# Side-chain swaps in a nanobody against glutamate racemase

The target is bacterial glutamate racemase: MNEFPIGIFDSGVGGLTILNSISKVLPNENIIYLSDNINSPYGEKSNQKIEKICYHNSNFLIQKKCKLIVVACNTATTNCINKLRLDFKVPFVGVEPAIKPASFKTKSGKIGVLATTGTLKSKLFNITSNKHTNDISVIEENADELVKLIECGIFEGEKLNSVLIRHLKPMIKMGIDQLVLGCTHFPLISREIKKILPKEINVLESSKAVATQTKAIIEKFNFMNPSGSGKKVFYCNGSTKTLNKILNHKFDVIKI

The starting nanobody, numbered sequentially rather than by an antibody scheme: QVQLVESGGGLVQAGGSLRLSCAASGFTFSAGHMHWYRQAPGKEREWVAAIRARLFKTHYADSVKGRFTISRDNAKNTVYLQMNSLKPEDTAVYYCNVRTIDEFDEVYEYWGQGTQVTVSS

Predicted structure:
């Protein structure tokens, strides 16, 4: 079991932020990454559709002998992770918006959350948020269109900046001092986000926390692969253009 | 080992007052955000009040605003809930709660065992 790979899936390229953080803390572990591009984006799909997708992707990674599965998508995590943990025999790691640390760190009492429709409407997100935000205001921004831009390979430029300003300006005006990046895609444009934000607004995202949790679970189950080469294998079931762009065309992406 | 011990509960007539205390240990008290929650029979636990570390900003549920006051004494590692103008609907088990954060931005939450408050009409 310890020589088998870690599996990661996402709707597209957002999971690469998670893969990079995991690789830093677990450099010897082999990784299989599934980009479920044909079903991208997840953030606007019904809960029933997301569940079917998550089961299909999980089965794919199980067939590739993955010893642990990382659901590298906030929307998929918040809608599906509990059911996946019940129905599959391998451990699952999810990505949750950093609401808890944002709520703890706020001095203004106002935090912003940039996320997809599917994340903002999910039961898990709302239960966690309500428990940790009784004494603060949460300003939510639905940023489904940012996911679409990123999946089209747009990481900078005037089109992205105009969309970012439209989403960020209302939260800045409300007086947020913490901004939660509630989608694994958004760290890919964090430089552009930080250019628009006043310096006093702290930006929180979850990739390091997910990597730390993945390492802890690997250690808990004695799944460490100290002799592994850190091999990374990429699968995509649709367009590979944006994935290859981010990977700098240095990996073969297996179209399935 | 984080420990939170509530005291000061009891039976009181409507319109009366009680002061709850929560003695805390096992963490840096001055860095913790302290809360009071309550749970009436057959109902879900609900948030009542918060007092934040450092700035001592206080916040209250609408149902208790103007009647309850949360305070903290960092020298005694103790948080208080002064409850005035008590109503029968304030009858519940009252729980002390603390939230802390570590160097990796992981937030931890700890609960006391609770103290019963009963308000008779």
């Amino acid at each position: 079991m310890n020589e088998f790979p870690i599996g990661i899936f996402d709707s597209g390229v957002g999971g690469l932020t998670i893969l990079n953080s995991i690789s830093k803390v677990l450099p010897n572990e082999n990784i299989i990454y599934l980009s479920d591009n044909i079903n991208s984006p997840y953030g606007e799909k019904s809960n029933q559709k997301i569940e079917k997708i998550c089961y299909h992707n999980s089965n794919f990674l199980i067939q590739k002998k993955c010893k642990l599965i990382v659901v590298a998508c906030n929307t998929a995590t918040t809608n599906c992770i509990n059911k996946l943990r019940l129905d599959f025999k391998v451990p699952f790691v999810g990505v949750e918006p950093a609401i808890k640390p944002a709520s703890f760190k706020t001095k203004s009492g106002k935090i912003g959350v940039l996320a997809t429709t599917g994340t903002l409407k999910s039961k898990l997100f709302n239960i966690t948020s309500n428990k940790h935000t009784n004494d603060i205001s949460v300003i939510e921004e639905n940023a489904d269109e940012l996911v679409k831009l990123i999946e089209c390979g747009i990481f900078e430029g005037e089109k992205l900046n105009s969309v970012l300003i439209r989403h960020l300006k209302p939260m800045i005006k409300m007086g947020i001092d913490q901004l939660v990046l509630g989608c694994t895609h958004f760290p890919l444009i964090s430089r552009e986000i930080k250019k628009i934000l006043p310096k006093e607004i702290n930006v929180l995202e979850s990739s390091k926390a997910v990597a730390t949790q993945t390492k802890a679970i690997i250690e808990k189950f004695n799944f460490m692969n100290p002799s592994g080469s850190g091999k990374k294998v990429f699968y995509c079931n649709g367009s590979t253009k944006t994935l290859n762009k981010i990977l700098n065309h240095k990996f073969d992406v297996i179209k399935i | 080992q984080v420990q939170l011990v509530e005291s000061g509960g009891g039976l009181v007539q409507a319109g009366g007052s009680l002061r709850l205390s929560c003695a805390a240990s096992g963490f840096t008290f001055s860095a913790g955000h302290m809360h009071w929650y309550r749970q009436a029979p057959g109902k879900e636990r609900e948030w009542v009040a918060a007092i934040r570390a450092r700035l001592f900003k206080t916040h209250y549920a609408d149902s208790v605003k103007g009647r309850f006051t949360i305070s903290r004494d960092n020298a005694k590692n103790t948080v208080y809930l002064q409850m005035n103008s008590l109503k029968p609907e304030d009858t519940a088990v009252y729980y002390c709660n603390v939230r802390t954060i570590d160097e990796f931005d992981e937030v931890y939450e700890y609960w006391g065992q609770g103290t019963q408050v009963t308000v008779s009409s």

All structures and binding effects here are model predictions, and experiments might show something different.

## Round 1: p.Arg52Asn/p.Ile101Phe

This pair is predicted to bind far worse than the starting design, our first baseline. In that design, binder Arg52 in CDR2 forms a salt bridge with target Asp135 and hydrogen-bonds to the backbone of target Ser103 and Phe104. Binder Ile101 in CDR3 rests against the target's helical Pro101, Phe104 and Lys105.

The variant has no reliable pose. Asparagine lacks arginine's reach and charge, and phenylalanine is bulkier than isoleucine, so either could be responsible.

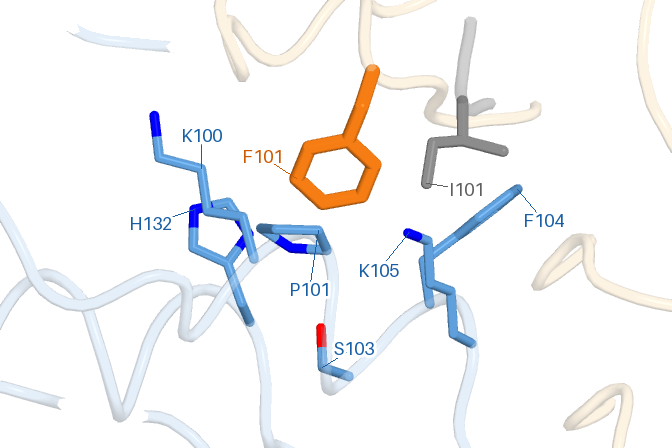
Binder p.Ile101Phe near target Pro101, Phe104 and Lys105, with the old side chain gray, the new one orange and target residues blue. The close-ups each come from a single predicted structure, whose polar contacts are dashed; the description keeps to bonds found in a majority of the models.

## Round 2: p.Asp105Asn

The predicted effect is negative. Binder Asp105 in CDR3 touches target Pro101 and forms a salt bridge with target Lys105. Asparagine keeps the proline contact but offers the lysine only a neutral hydrogen bond, and binder Arg99 loses its packing against target Phe104. Because the two side chains are so alike in shape, the charge probably matters.

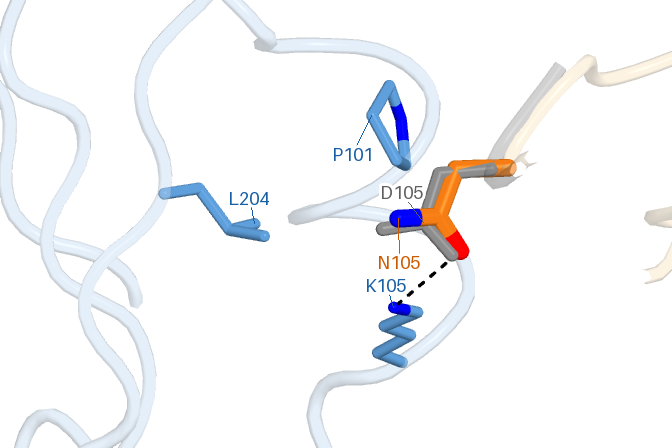
Binder p.Asp105Asn beside target Pro101, Lys105 and Leu204.

## Round 3: p.Arg52Tyr/p.Ile101Asp

The variant is expected to be a much weaker binder, and it cannot be placed on the target with confidence. Tyrosine cannot reproduce binder Arg52's salt bridge to target Asp135, while aspartate puts a charge where binder Ile101 supplied nonpolar packing. Both are plausible causes.

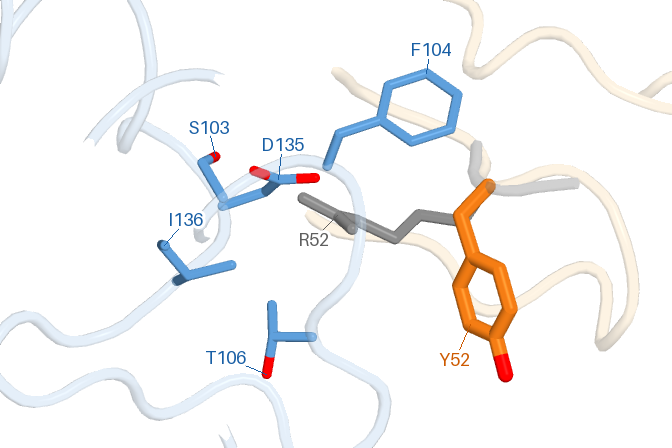
Binder p.Arg52Tyr, laid onto the earlier design's pose, near target Ser103, Phe104 and Asp135.

## Round 4: p.Val107Gln

This swap is expected to reduce affinity sharply. Binder Val107 in CDR3 sits against target Lys100 and Pro101, and with glutamine no dependable pose emerges. A compact hydrocarbon probably suits the proline ring and the lysine's carbon chain better than a longer, polar side chain does.

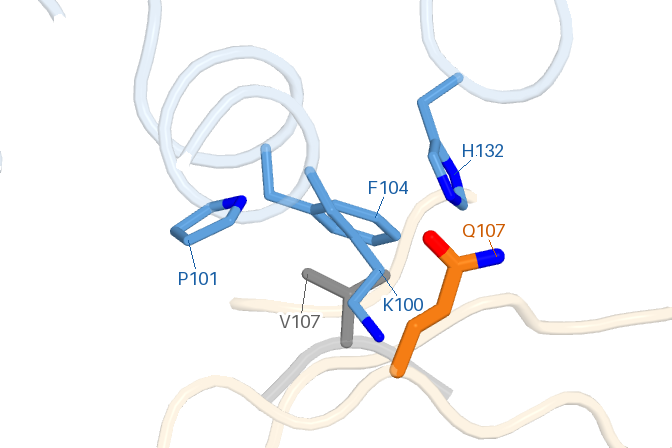
Binder p.Val107Gln with target Lys100, Pro101, Phe104 and His132.

## Round 5: p.His33Asp/p.Ile101Gln

Together, these swaps are expected to hurt badly. Binder His33 in CDR1 both packs against target Phe104 and hydrogen-bonds to its backbone. Aspartate removes that ring, and glutamine makes binder position 101 polar. The resulting pose is uncertain, perhaps because two partners of target Phe104 change at once.

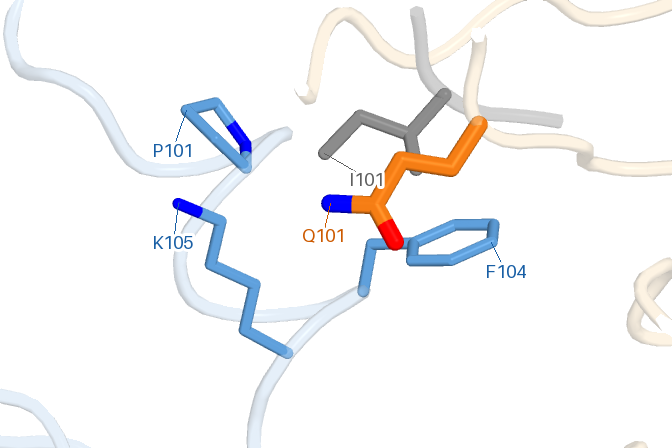
Binder p.Ile101Gln, laid onto the earlier design's pose, beside target Pro101, Phe104 and Lys105.

## Round 6: p.Arg52Lys/p.Thr100Arg

The predicted effect is strongly negative, leaving no trustworthy pose. Lysine retains binder Arg52's charge but lacks the broad guanidinium group that can bond to several partners at once. Binder Thr100 in CDR3 only grazes target Phe104, and arginine adds bulk and charge there. Their separate effects are unknown.

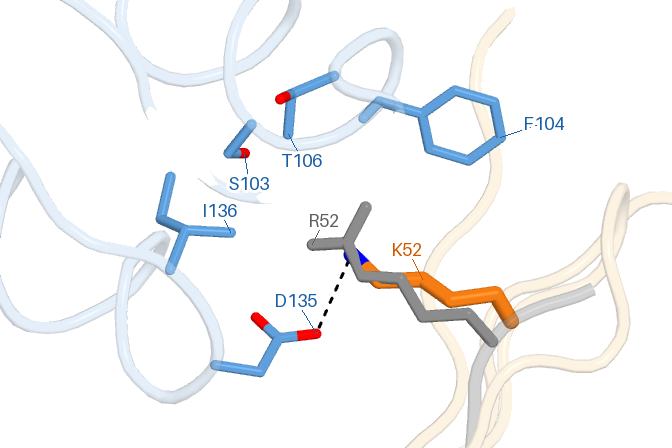
Binder p.Arg52Lys near target Ser103, Phe104 and Asp135.

## Round 7: p.His33Phe/p.Ile101Phe

Binding is predicted to be far worse with this pair, and the modelled pose is unreliable. Phenylalanine keeps a ring at binder position 33, but its side chain cannot hydrogen-bond to the backbone of target Phe104. The second phenylalanine may crowd the helix at binder position 101, so the missing bond cannot be singled out.

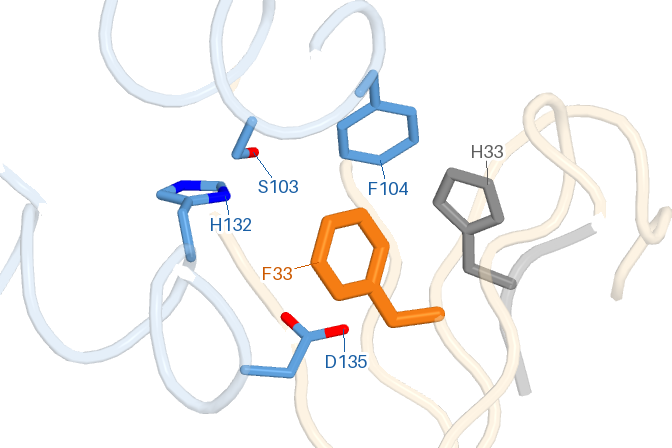
Binder p.His33Phe with target Ser103, Phe104, His132 and Asp135.

## Round 8: p.Glu109Asp

This swap is expected to enhance affinity, and it joins the baseline. Binder Glu109 in CDR3 has no lasting target contact, whereas the shorter aspartate just brushes target His132. Elsewhere, binder His59 gains a hydrogen bond to the backbone of target Asp135. With charge unchanged and so little direct contact, the benefit may come from a small shift in how the nanobody sits.

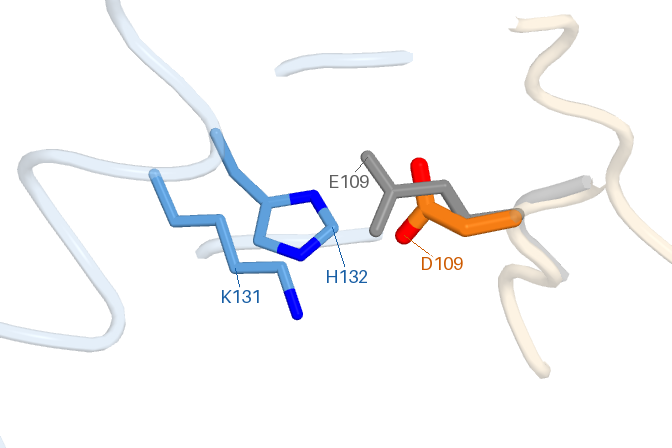
Binder p.Glu109Asp near target Lys131 and His132.

## Round 9: p.His35Tyr

The variant is predicted to bind better and becomes the baseline. Binder His35 in CDR1 makes no consistent contact, but tyrosine reaches Asp135 in a target loop and packs against it. Binder Tyr37 picks up a hydrogen bond to target Asn134, as in the starting design, while binder His59 loses its backbone bond to target Asp135. The larger ring may fill space that histidine leaves open.

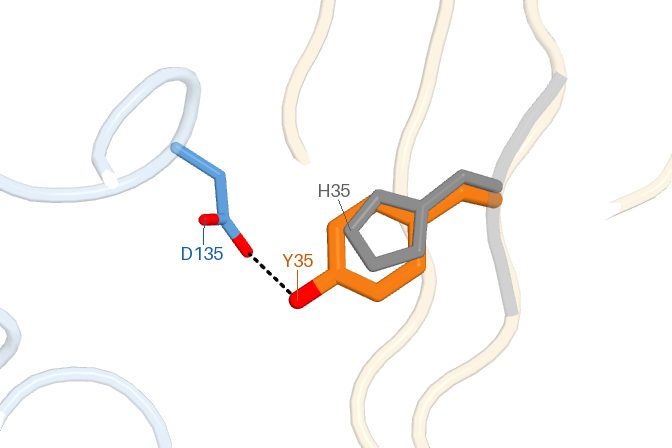
Binder p.His35Tyr beside target Asp135.

## Round 10: p.Thr100Trp

A large negative effect is predicted. Binder Thr100 has only a glancing contact with target Phe104, yet tryptophan here leaves the complex without a convincing pose. Like the arginine of round 6, it is much larger than threonine, which suggests that bulk here crowds the interface or distorts CDR3.

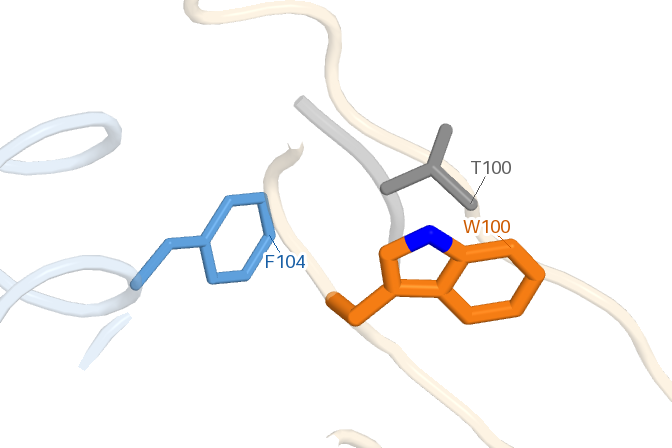
Binder p.Thr100Trp next to target Phe104.

## Round 11: p.Ala50Gly/p.Arg54Gly

These two CDR2 swaps are expected to help, and both enter the baseline. Binder Ala50 packs against target Asp135, a contact that glycine gives up, and binder position 54 has no stable contact before or after. Binder Tyr37 also loses its hydrogen bond to target Asn134.

The contacts do not explain the gain. Extra room, a more flexible loop or less positive charge near a lysine-rich surface could contribute, but neither swap is tested alone.

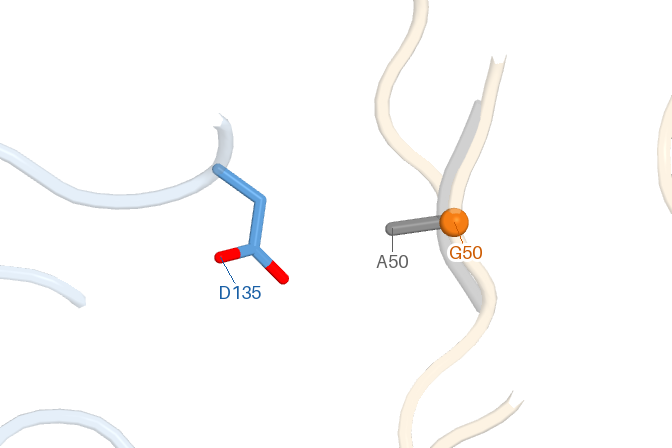
Binder p.Ala50Gly beside target Asp135.

## Round 12: p.Ala31Thr

The predicted effect is neutral, so the baseline stays. At binder position 31 in CDR1, alanine and threonine both just skim target Phe104. The added hydroxyl and methyl groups appear to find nothing to engage.

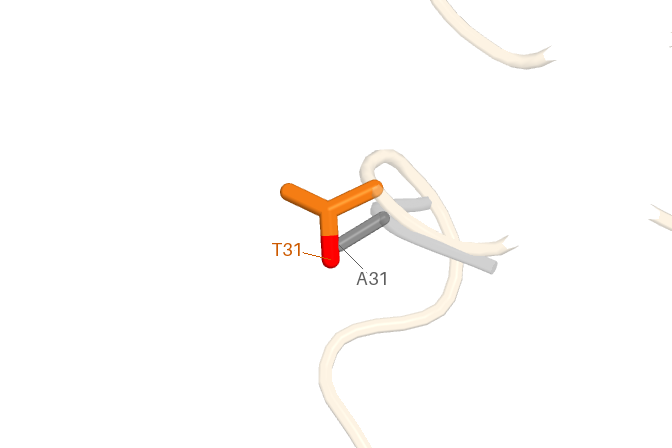
Binder p.Ala31Thr, with no target residue close enough to be drawn.

## Round 13: p.Ala31Thr/p.Phe56Gly

This variant is predicted to bind about as well as the baseline and is not kept. Binder Thr31 again only grazes target Phe104. Neither phenylalanine nor glycine at binder position 56 in CDR2 holds a target contact, so that ring seems dispensable.

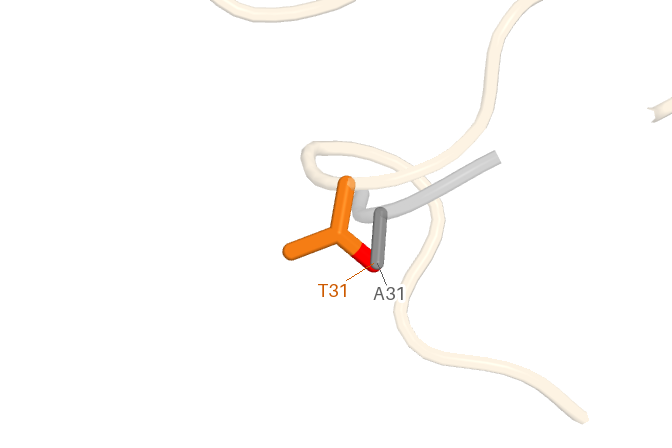
Binder p.Ala31Thr in the paired variant, with no target residue near enough to show.

## Round 14: p.Tyr35Phe

Predicted affinity is essentially unchanged, and tyrosine stays. In the current baseline, binder Tyr35 both packs against target Asp135 and hydrogen-bonds to it. Phenylalanine has no hydroxyl and makes only faint contact, while binder Arg52 loses its bond to the backbone of target Phe104.

The hydroxyl therefore seems unnecessary. The gain in round 9 may owe more to the six-membered ring, although the contacts do not show how.

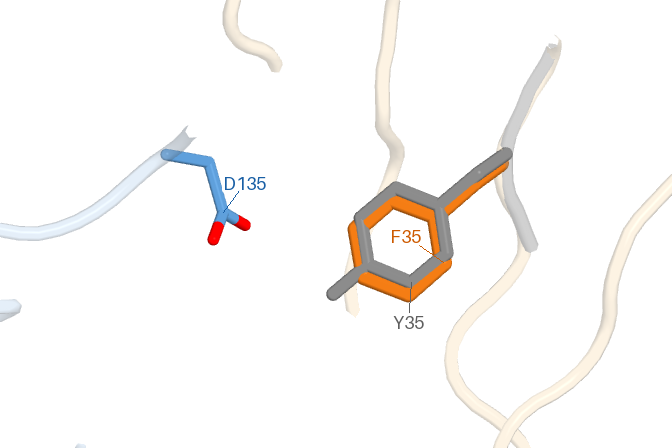
Binder p.Tyr35Phe beside target Asp135.

## Round 15: p.Phe56Gly/p.Lys57Ser

The pair is expected to make little difference and is not carried forward. Binder position 56 remains out of contact. Binder Lys57 in CDR2 hydrogen-bonds to the backbone of Lys107 in a target loop, and the shorter serine loses that bond, while binder Arg52 gains packing against target Asp135. The lost bond may be worth little, or the new packing may offset it.

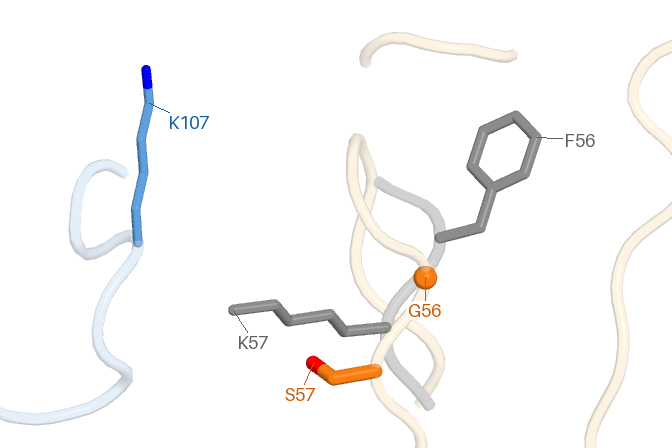
Binder p.Phe56Gly/p.Lys57Ser near target Lys107.

## Round 16: p.Ile101Lys

This variant is expected to be a far weaker binder. Binder Ile101 packs against target Pro101, Phe104 and Lys105, but lysine retains only Phe104. Binder Asp105 loses its salt bridge to target Lys105, and binder Val107 leaves target Pro101.

Binder Arg99 shifts its backbone-directed hydrogen bond from target Lys131 to His132, binder Val107 bonds through its backbone to target Lys100, and binder Arg52 packs against target Asp135. These new contacts apparently cannot compensate. A flexible, charged side chain probably fits the helix poorly.

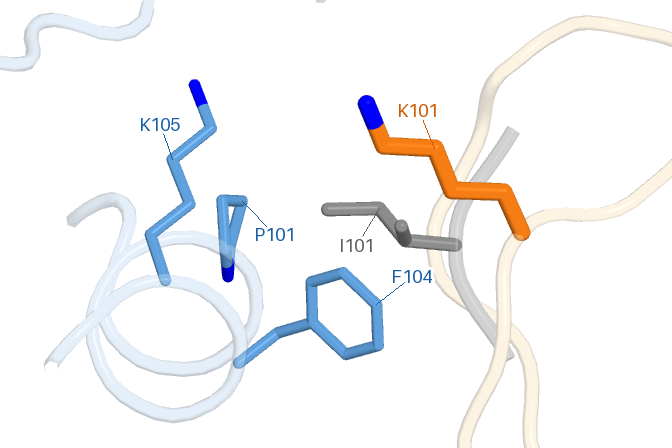
Binder p.Ile101Lys with target Pro101, Phe104 and Lys105.

## Round 17: p.Ile101Val

Predicted binding is far worse here too. Valine is just one carbon smaller than isoleucine, yet it also retains only target Phe104. Again, binder Asp105 loses its salt bridge and binder Val107 leaves target Pro101. Binder Val107 gains packing against target Phe104 and a backbone bond to target Lys100, and binder Arg99 bonds to the backbone of target His132.

Since valine is uncharged, charge alone cannot explain both results. Isoleucine's exact shape seems to hold neighboring CDR3 residues in place.

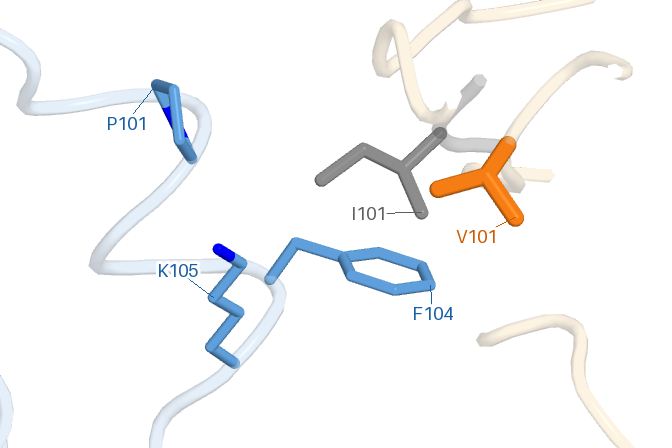
Binder p.Ile101Val with target Pro101, Phe104 and Lys105.

## The final design: p.His35Tyr/p.Ala50Gly/p.Arg54Gly/p.Glu109Asp

The best design is the baseline from round 11. It has a confidently modelled interface and is predicted to bind far better than the starting nanobody.

Its sequence: QVQLVESGGGLVQAGGSLRLSCAASGFTFSAGHMYWYRQAPGKEREWVAGIRAGLFKTHYADSVKGRFTISRDNAKNTVYLQMNSLKPEDTAVYYCNVRTIDEFDEVYDYWGQGTQVTVSS

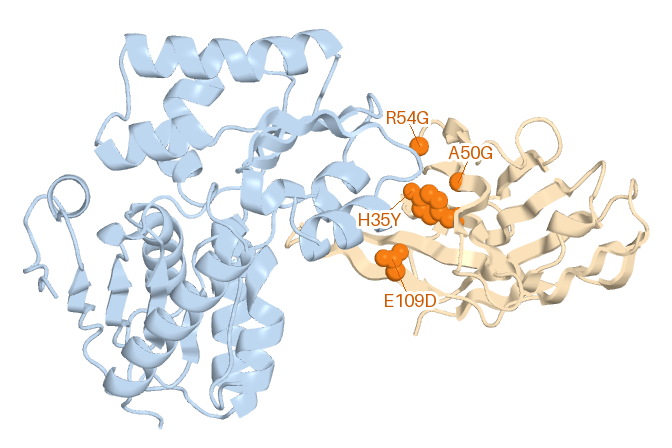
The final complex, with the target pale blue, the binder pale orange and side chains that differ from the start shown as orange spheres.

## What this target wants from a binder

Along the target helix bearing Lys100, Pro101, Phe104 and Lys105, the predictions favor closely fitted nonpolar side chains, binder Ile101 and Val107, with a negative charge at binder 105 to meet target Lys105. Binder His33 and Arg99 also pack against target Phe104, and they hydrogen-bond to the backbone of target Phe104 and Lys131, respectively.

At the target loop bearing Asn134 and Asp135, binder Trp47 and His59 provide packing, and the predictions favor tyrosine or phenylalanine at binder 35. Binder Arg52 links this loop to the helix. It and His33 look worth keeping, although neither is changed alone.

The predicted gains come from positions with little or no initial contact, or from trimming side chains: the larger ring at binder 35, aspartate at 109 and the glycine pair at 50 and 54. Binder positions 31, 56 and 57 tolerate the swaps tried. The predictions argue against bulk at binder 100, replacing isoleucine at 101, removing the charge at 105 and placing a longer polar side chain at 107.